# Designing a minibinder for protein-disulfide isomerase

The target is protein-disulfide isomerase from Cyanophyceae.

Target sequence: MIFTNTTLDLVLPVGTRDHSQGMLAAPIVLVEYIDYQCPYCAQAVGIVRELQYELGERLCYVVRHFPLIDLHFQAMRAASAAEAAAAQNQFWQMHYSLFEFPSALSETNIFHYARKLGLDSDLFDRDLNNQHHFRHIEEDIKTGIESGVDSTPTFFINGIRYFGNWDTVSLLNAMPHHGSYANEHY

Starting binder: DDEEERKIRLQRAAISARQLLREAKANGVSDEILDELLEAFREFLKLVNDDDDSEELYEFVASGFDDGTQ

Modelled complex:
């Protein structure tokens, strides 16, 4: 059986190794497996921002890498750029830069984003060329496959894979205690 | 082990192939061309994989033509 996870549960629990926005103890933890060259992931950026606006402190948003390297030839390099920025405490800033212009993930543009963010350019360059963050990205890919990730984006809500439409209303309705809120109080 | 790593690489290739078909369809590529791409993947599997799971990989990739209802 080539696709082995039949429970659809996230096999690697969210923890301190992950890049998150919000508190890990939040009642709603949304994990997204992403590829920076995936147009659907780029579309999902705005939807996640709407969720963050609506849910505030109730949402912890976690990103994990799933570069489709056989399809998207710059995706691994872009994931490495995000990790190199993370080493300088700017993961999220680079993350959003990489999705802002998804057709512009050339090496030149990636270094442009690093300079625009004020990253140490020599350190950033060494991190990218040393593949220092390759292990982190490989662990995300491997645990994603073990969790049943078979496309990008793939979302997990509180550790359970989400299959519905990834519009804001559909995602909110799949989250604990929020769908009732929207229907009952307004 | 080497066999487990080979299976993971095939699985990743299949995921990418399925995503390719989805993206191509969304960009207006005809079903005839999508079928040709899918059959190219089947031929690729014949070259690199003699395992029982080649049909499973093929069916997985073929689902990339399907509407988002799956």
């Amino acid at each position: 059986m080539i696709f082995t996870n039949t429970t659809l549960d996230l096999v690697l629990p969210v923890g301190t190794r992950d890049h998150s926005q919000g508190m890990l103890a939040a009642p709603i933890v949304l994990v997204e497996y992403i590829d920076y060259q995936c147009p659907y992931c780029a579309q999902a950026v705005g939807i996640v921002r709407e969720l963050q606006y609506e849910l505030g402190e109730r949402l912890c948003y976690v990103v994990r890498h799933f570069p489709l390297i056989d399809l998207h030839f710059q995706a691994m390099r872009a994931a490495s750029a995000a990790e190199a920025a993370a080493a300088q405490n700017q993961f999220w800033q680079m993350h959003y830069s990489l999705f802002e212009f998804p057709s512009a993930l050339s090496e030149t543009n990636i270094f442009h984003y690093a300079r625009k963010l004020g990253l140490d350019s020599d350190l950033f360059d060494r991190d990218l060329n040393n593949q220092h963050h390759f292990r982190h990205i490989e662990e995300d890919i491997k645990t994603g496959i073990e969790s049943g990730v078979d496309s990008t984006p793939t979302f997990f809500i509180n550790g359970i894979r989400y299959f519905g439409n990834w519009d804001t209303v559909s995602l909110l309705n799949a989250m604990p205690h929020h769908g009732s809120y929207a229907n009952e109080h307004y | 082990d080497d066999e487990e790593e080979r299976k993971i690489r095939l699985q990743r290739a299949a995921i990418s192939a399925r995503q390719l078909l989805r993206e191509a369809k969304a960009n207006g590529v005809s079903d005839e061309i999508l079928d040709e791409l899918l059959e190219a993947f089947r031929e690729f599997l014949k070259l690199v994989n003699d395992d029982d799971d080649s049909e499973e990989l093929y069916e997985f990739v073929a689902s990339g033509f399907d509407d988002g209802t799956q």

Every structure and binding outcome here comes from computation rather than experiment.

## The middle of helix 1

Step 1. Binder Ile15 rests against target Phe3, Phe66 and Asp150, and binder Ser16 against target Asp70. Is predicted binding up, down or flat after I15V and S16A?

Result: Down, so the starting design remains the current lead. Val15 trades target Phe3 for Leu68, and binder Arg12 loses target Ile141 and Ile145. The smaller valine may fill this site less well.

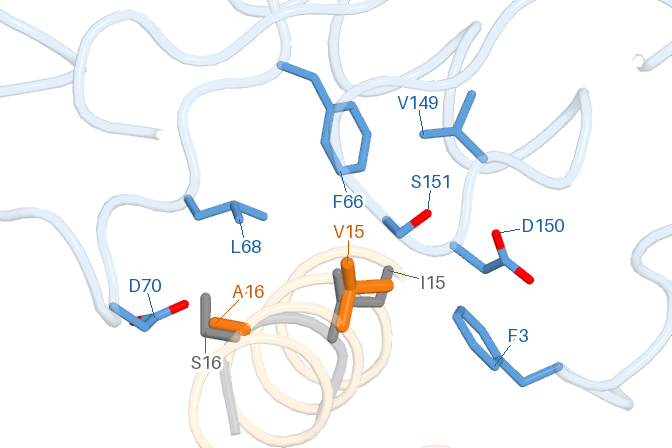
I15V and S16A near target Phe66, Leu68 and Asp70, with old side chains gray, new ones orange and target residues blue. The close-ups each come from a single predicted structure, whose polar contacts are dashed; only those that persist from model to model count as bonds in the text.

Step 2. Binder Arg12 lies on target Ile141 and Ile145, Ala13 grazes target Asp70, and binder Leu47 and Asp50 make no lasting contact. Do R12Y, A13I, L47E and D50P improve or worsen binding?

Result: Neither; the prediction looks neutral, and the lead stays. Tyr12 adds target Phe66, Ile69 and a hydrogen bond to the Pro67 backbone. The other replacements may offset these gains.

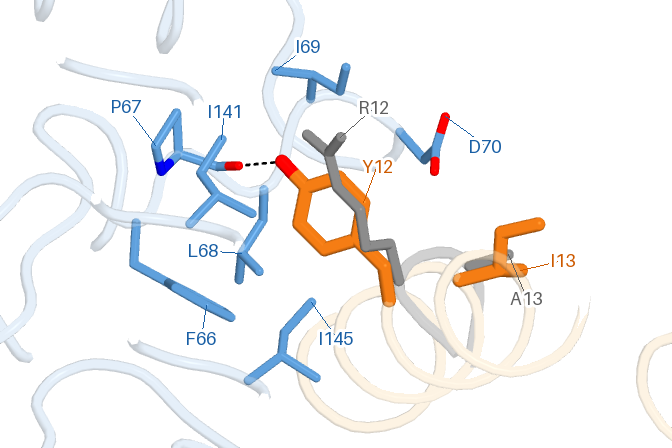
R12Y and A13I near target Phe66, Pro67 and Asp70.

Step 3. Binder Arg18 forms a salt bridge and hydrogen bond with target Asp150, while Glu56 meets target Met1 and Ile2. What happens to affinity when R18K and E56A are introduced with R12N and A13Q?

Result: Predicted affinity falls sharply, and no reliable pose emerges. Replacing both arginines may remove needed reach and hydrogen bonding.

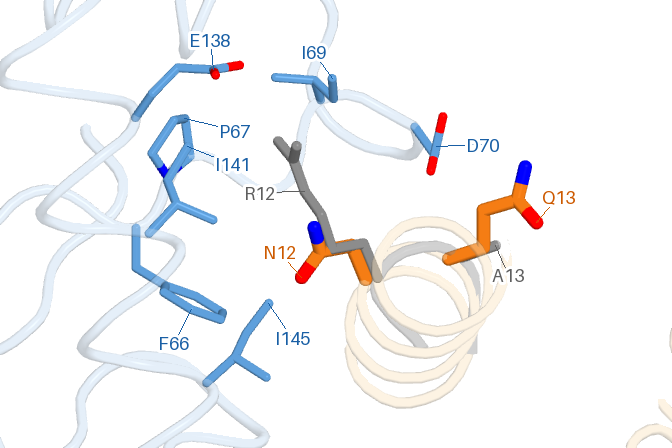
R12N and A13Q overlaid on the earlier pose, near target Asp70, Ile141 and Ile145.

Step 4. Binder Arg12 sits on two target isoleucines, while binder Phe44 has no stable target contact. How does the design with R12Y and F44Y compare with the current lead?

Result: It is predicted to outperform the lead, and both replacements carry forward. Tyr12 keeps target Ile141 and Ile145, adds Phe66, Leu68 and Ile69, and hydrogen-bonds to the backbone of Pro67 and Ile69. A ring tipped with a hydroxyl plausibly suits this greasy patch edged by backbone. Tyr44 stays off the interface but may contribute indirectly.

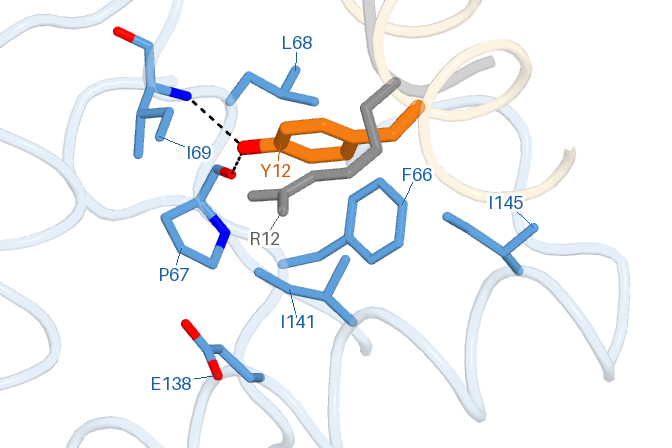
R12Y among target Phe66, Pro67, Ile69 and Ile141.

## Along helix 1 toward its ends

Step 5. Binder Gln19 touches target Leu68 and Leu71 and hydrogen-bonds to Thr152. Binder Glu4, Ile8 and Glu56 lie by target Glu146, Lys142 and Met1, respectively. Do E4L, I8M, Q19L and E56R leave affinity intact?

Result: No, predicted affinity drops steeply, with no dependable pose. Leucine cannot make glutamine's side-chain hydrogen bonds, which is one possible cause.

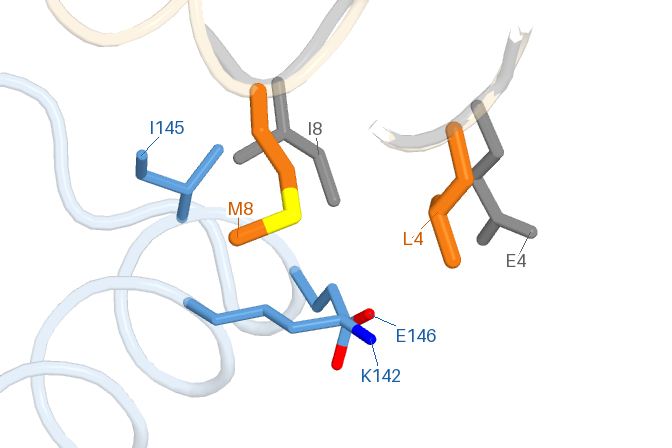
I8M and E4L overlaid on the earlier pose, near target Lys142, Ile145 and Glu146.

Step 6. Consider E4A, A14S, I15K and D53S. Binder Glu4 neighbors target Glu146, binder Ala14 and Ile15 share target Phe3, and Asp53 touches target Ile2. Does this set raise, lower or preserve binding?

Result: It greatly lowers predicted binding. The binder shifts to another pose, where none of the new residues holds a contact. Lysine's charge probably fits poorly in Ile15's largely nonpolar site.

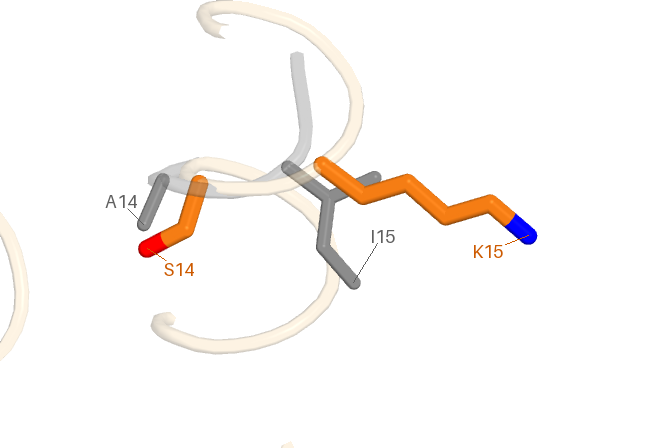
I15K and A14S, with the old binder overlaid on the new pose.

Step 7. Binder Tyr12 occupies the greasy patch, Arg22 grazes target Tyr40 and Ser151, Glu23 touches target Pro39 and hydrogen-bonds to His72, and Glu56 meets target Met1. Is binding up, down or flat after Y12N, R22Q, E23R and E56Y?

Result: Far down in the prediction. The pose changes, with Arg23 pairing with target Glu107. Losing the ring and reversing a charge may both undermine the original placement.

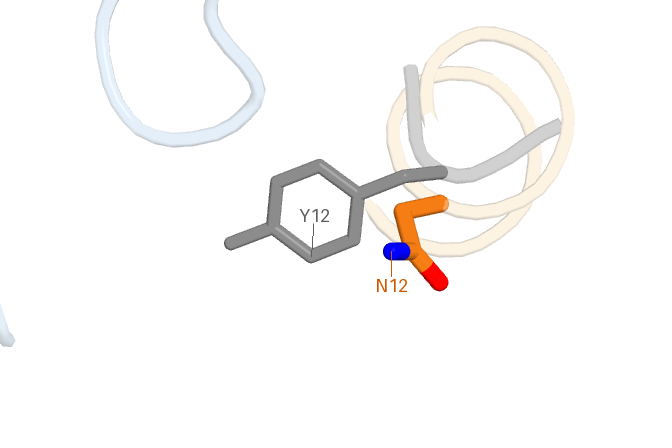
Y12N, with the old binder overlaid on the new pose.

Step 8. Binder Arg9 has no regular target partner, and Arg22 only brushes target Tyr40 and Ser151. Do R9Q and R22I improve or worsen binding?

Result: They worsen predicted binding. Ile22 settles against target Tyr40, but binder Tyr12 and Arg18 lose hydrogen bonds to the backbone of target Ile69 and Asp150, respectively. The added packing may come with a less favorable helix position.

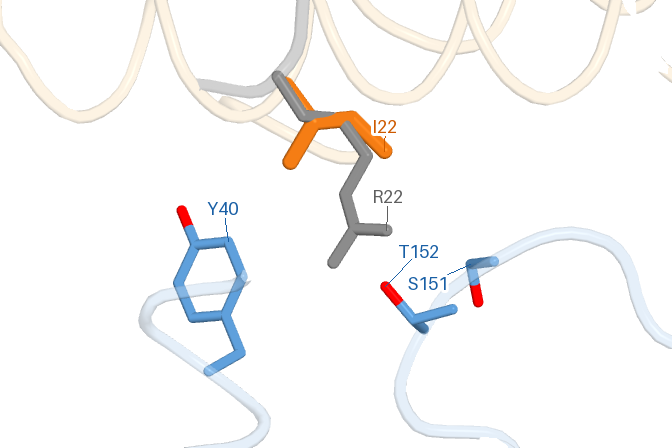
R22I near target Tyr40, Ser151 and Thr152.

## The face shared by helices 1 and 3

Step 9. Binder Ile15 and Phe60 both touch target Phe3 and Asp150, while binder Glu23 and Glu56 meet target His72 and Met1, respectively. What happens to affinity with I15T, E23D, E56Y and F60Y?

Result: Predicted affinity falls sharply, and the binder cannot be placed reliably. A polar residue at 15 or a shorter acid at 23 could be responsible.

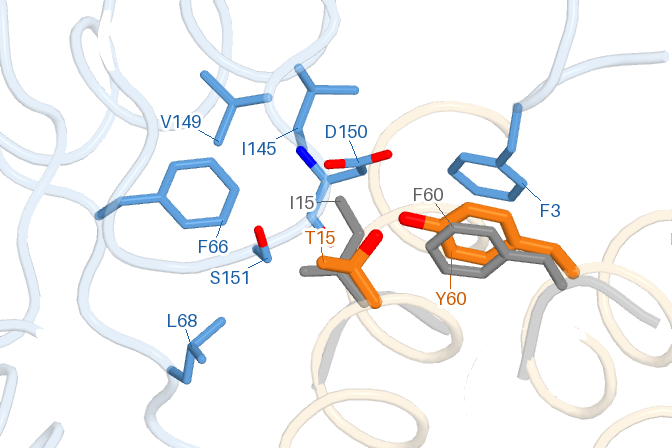
I15T and F60Y overlaid on the earlier pose, near target Phe3, Phe66 and Asp150.

Step 10. Binder Leu20 leans on target Leu71, and Phe60 on target Phe3 and Asp150. How does the design with L20Y and F60V compare with the current lead?

Result: It is predicted to underperform badly. Tyr20 keeps target Leu71, but Val60 loses contact, and binder Gln11 and Asp53 lose their packing on the target's N-terminus. Tyrosine's bulk or valine's poor fit in helices might explain the drop.

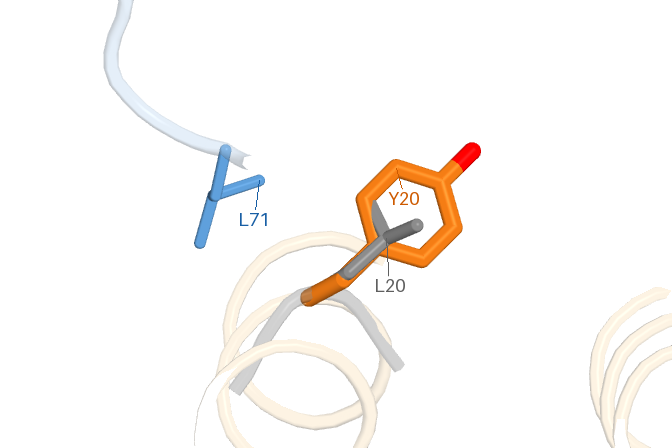
L20Y beside target Leu71.

Step 11. Binder Gln11, Leu57 and Phe60 all touch target Phe3, and Glu23 hydrogen-bonds to target His72. Do Q11N, E23V, L57R and F60V leave affinity intact?

Result: No, modelled affinity drops heavily, without a trustworthy pose. Losing a hydrogen bond and nonpolar packing together may be too costly.

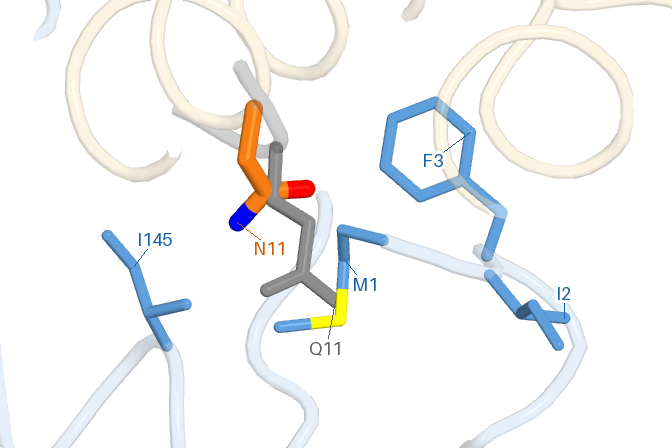
Q11N near target Ile2, Phe3 and Ile145.

Step 12. Consider Y12W and I15N, at two binder positions that share target Phe66. Do they raise, lower or preserve binding?

Result: They greatly lower predicted binding, leaving the pose uncertain. Tryptophan is bulkier and lacks the hydroxyl, while asparagine brings polarity to a greasy site; either could hurt.

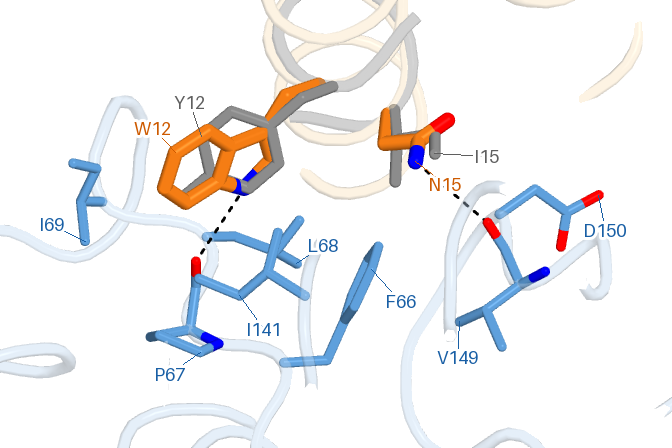
Y12W and I15N near target Phe66, Ile69 and Asp150.

Step 13. Binder Glu56 rests on target Met1, and Phe60 on target Phe3 and Asp150. Is binding up, down or flat after E56Q and F60Q?

Result: Flat in the prediction, so the lead stays. Gln56 loses contact, Gln60 only skims target Asp150, and binder Gln11 leaves target Ile2 and Phe3. These N-terminal contacts therefore seem dispensable.

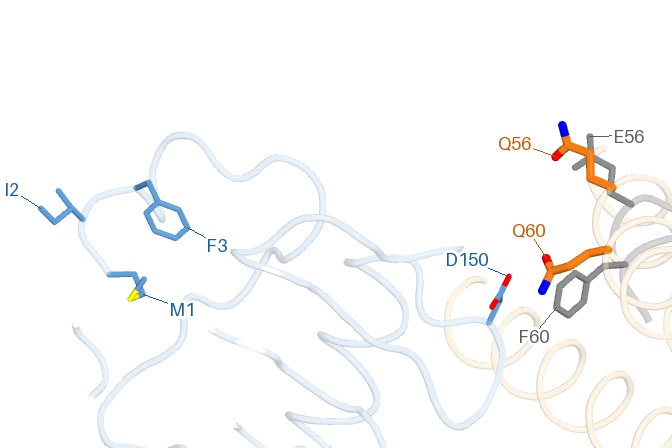
E56Q and F60Q near target Met1, Phe3 and Asp150.

## Helix 1 beside the target's loop and helix

Step 14. Binder Gln11 touches target Ile2, Phe3 and Ile145, while binder Ala13 has no steady partner. Ser16 grazes target Leu68, Asp70 and Leu71, and Leu20 meets target Leu71. Do Q11R, A13R, S16A and L20H improve or worsen binding?

Result: They improve predicted binding, and all four enter the current lead. Arg13 forms a salt bridge with target Asp70, and Ala16 nestles against target Leu68. His20 retains target Leu71, while Arg11 keeps only target Ile145. The charge pair and closer packing probably help, though no replacement is tested alone.

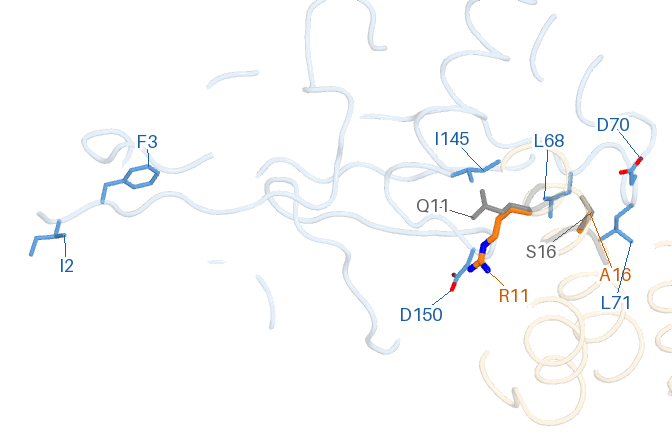
Q11R and S16A near target Leu68, Asp70 and Ile145.

Step 15. Binder Ile8 now lies across target Lys142, Ile145 and Glu146, and Arg22 still brushes target Tyr40 and Ser151. What happens to affinity with I8L and R22I?

Result: Predicted affinity falls sharply. Leu8 loses target Glu146, although Ile22 presses against target Tyr40 and binder Tyr12 regains its hydrogen bond to target Ile69. The contacts do not explain so large a drop.

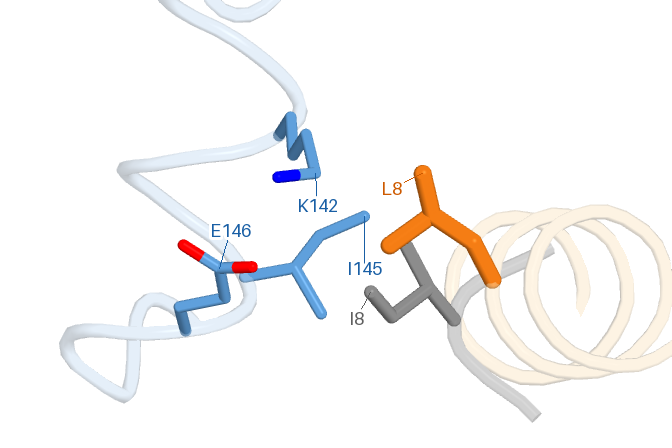
I8L near target Lys142, Ile145 and Glu146.

Step 16. Binder Ile8 spans that same target helix, and Phe60 now touches only target Asp150. How does the design with I8V and F60M compare with the current lead?

Result: It is predicted to underperform by a wide margin, despite a new hydrogen bond from binder Arg22 to target Thr152. Val8 keeps only target Ile145, and Met60 hardly reaches target Asp150. Valine may be too short for this site.

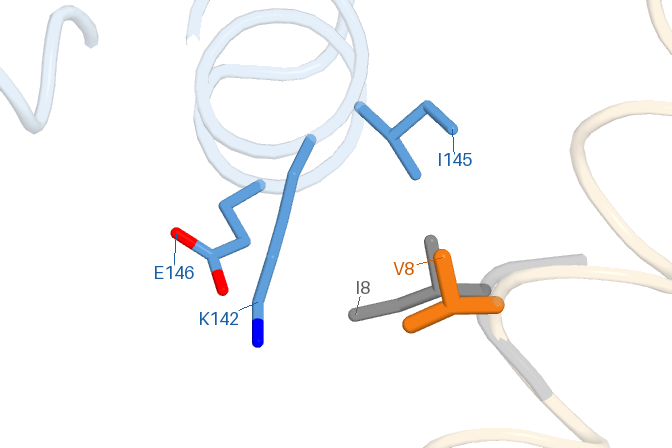
I8V near target Lys142, Ile145 and Glu146.

## The whole interface

The best design comes from step 14. It carries Q11R, R12Y, A13R, S16A, L20H and F44Y, and is predicted to bind far better than the start, with a confidently modelled interface.

Final binder: DDEEERKIRLRYRAIAARQHLREAKANGVSDEILDELLEAFREYLKLVNDDDDSEELYEFVASGFDDGTQ

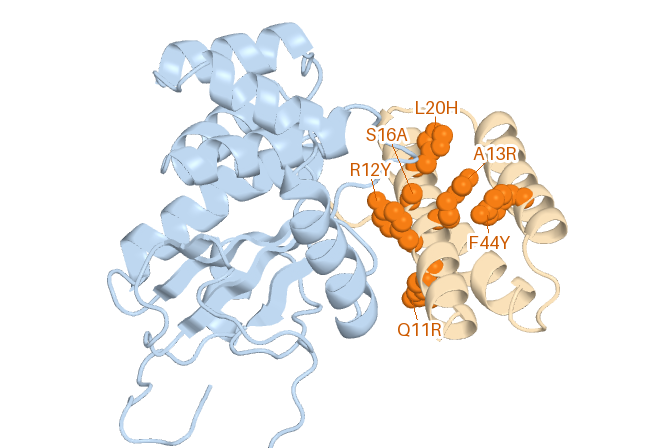
The final complex, with the target pale blue, the binder pale orange and side chains that differ from the start as orange spheres.

The predictions favor a binder that works mainly through helix 1. Its nonpolar contacts are Ile8 along the target helix, Tyr12 between target Phe66 and Ile141, Ile15 on target Phe66, and a small Ala16 against target Leu68. Around them, the favored polar side chains are Arg13 for target Asp70, Arg18 for target Asp150, Gln19 for target Thr152, and Glu23 for target His72. Contact with the target's N-terminus appears optional.

The predictions disfavor designs with smaller, polar or charged residues at binder position 15, asparagine or tryptophan at 12, or replacements of Ile8, Arg18, Gln19, Arg22 or Glu23. Position 60 tolerates glutamine, whereas designs with valine, methionine or tyrosine there fare poorly. Because every step combines replacements, each single-position preference remains an inference.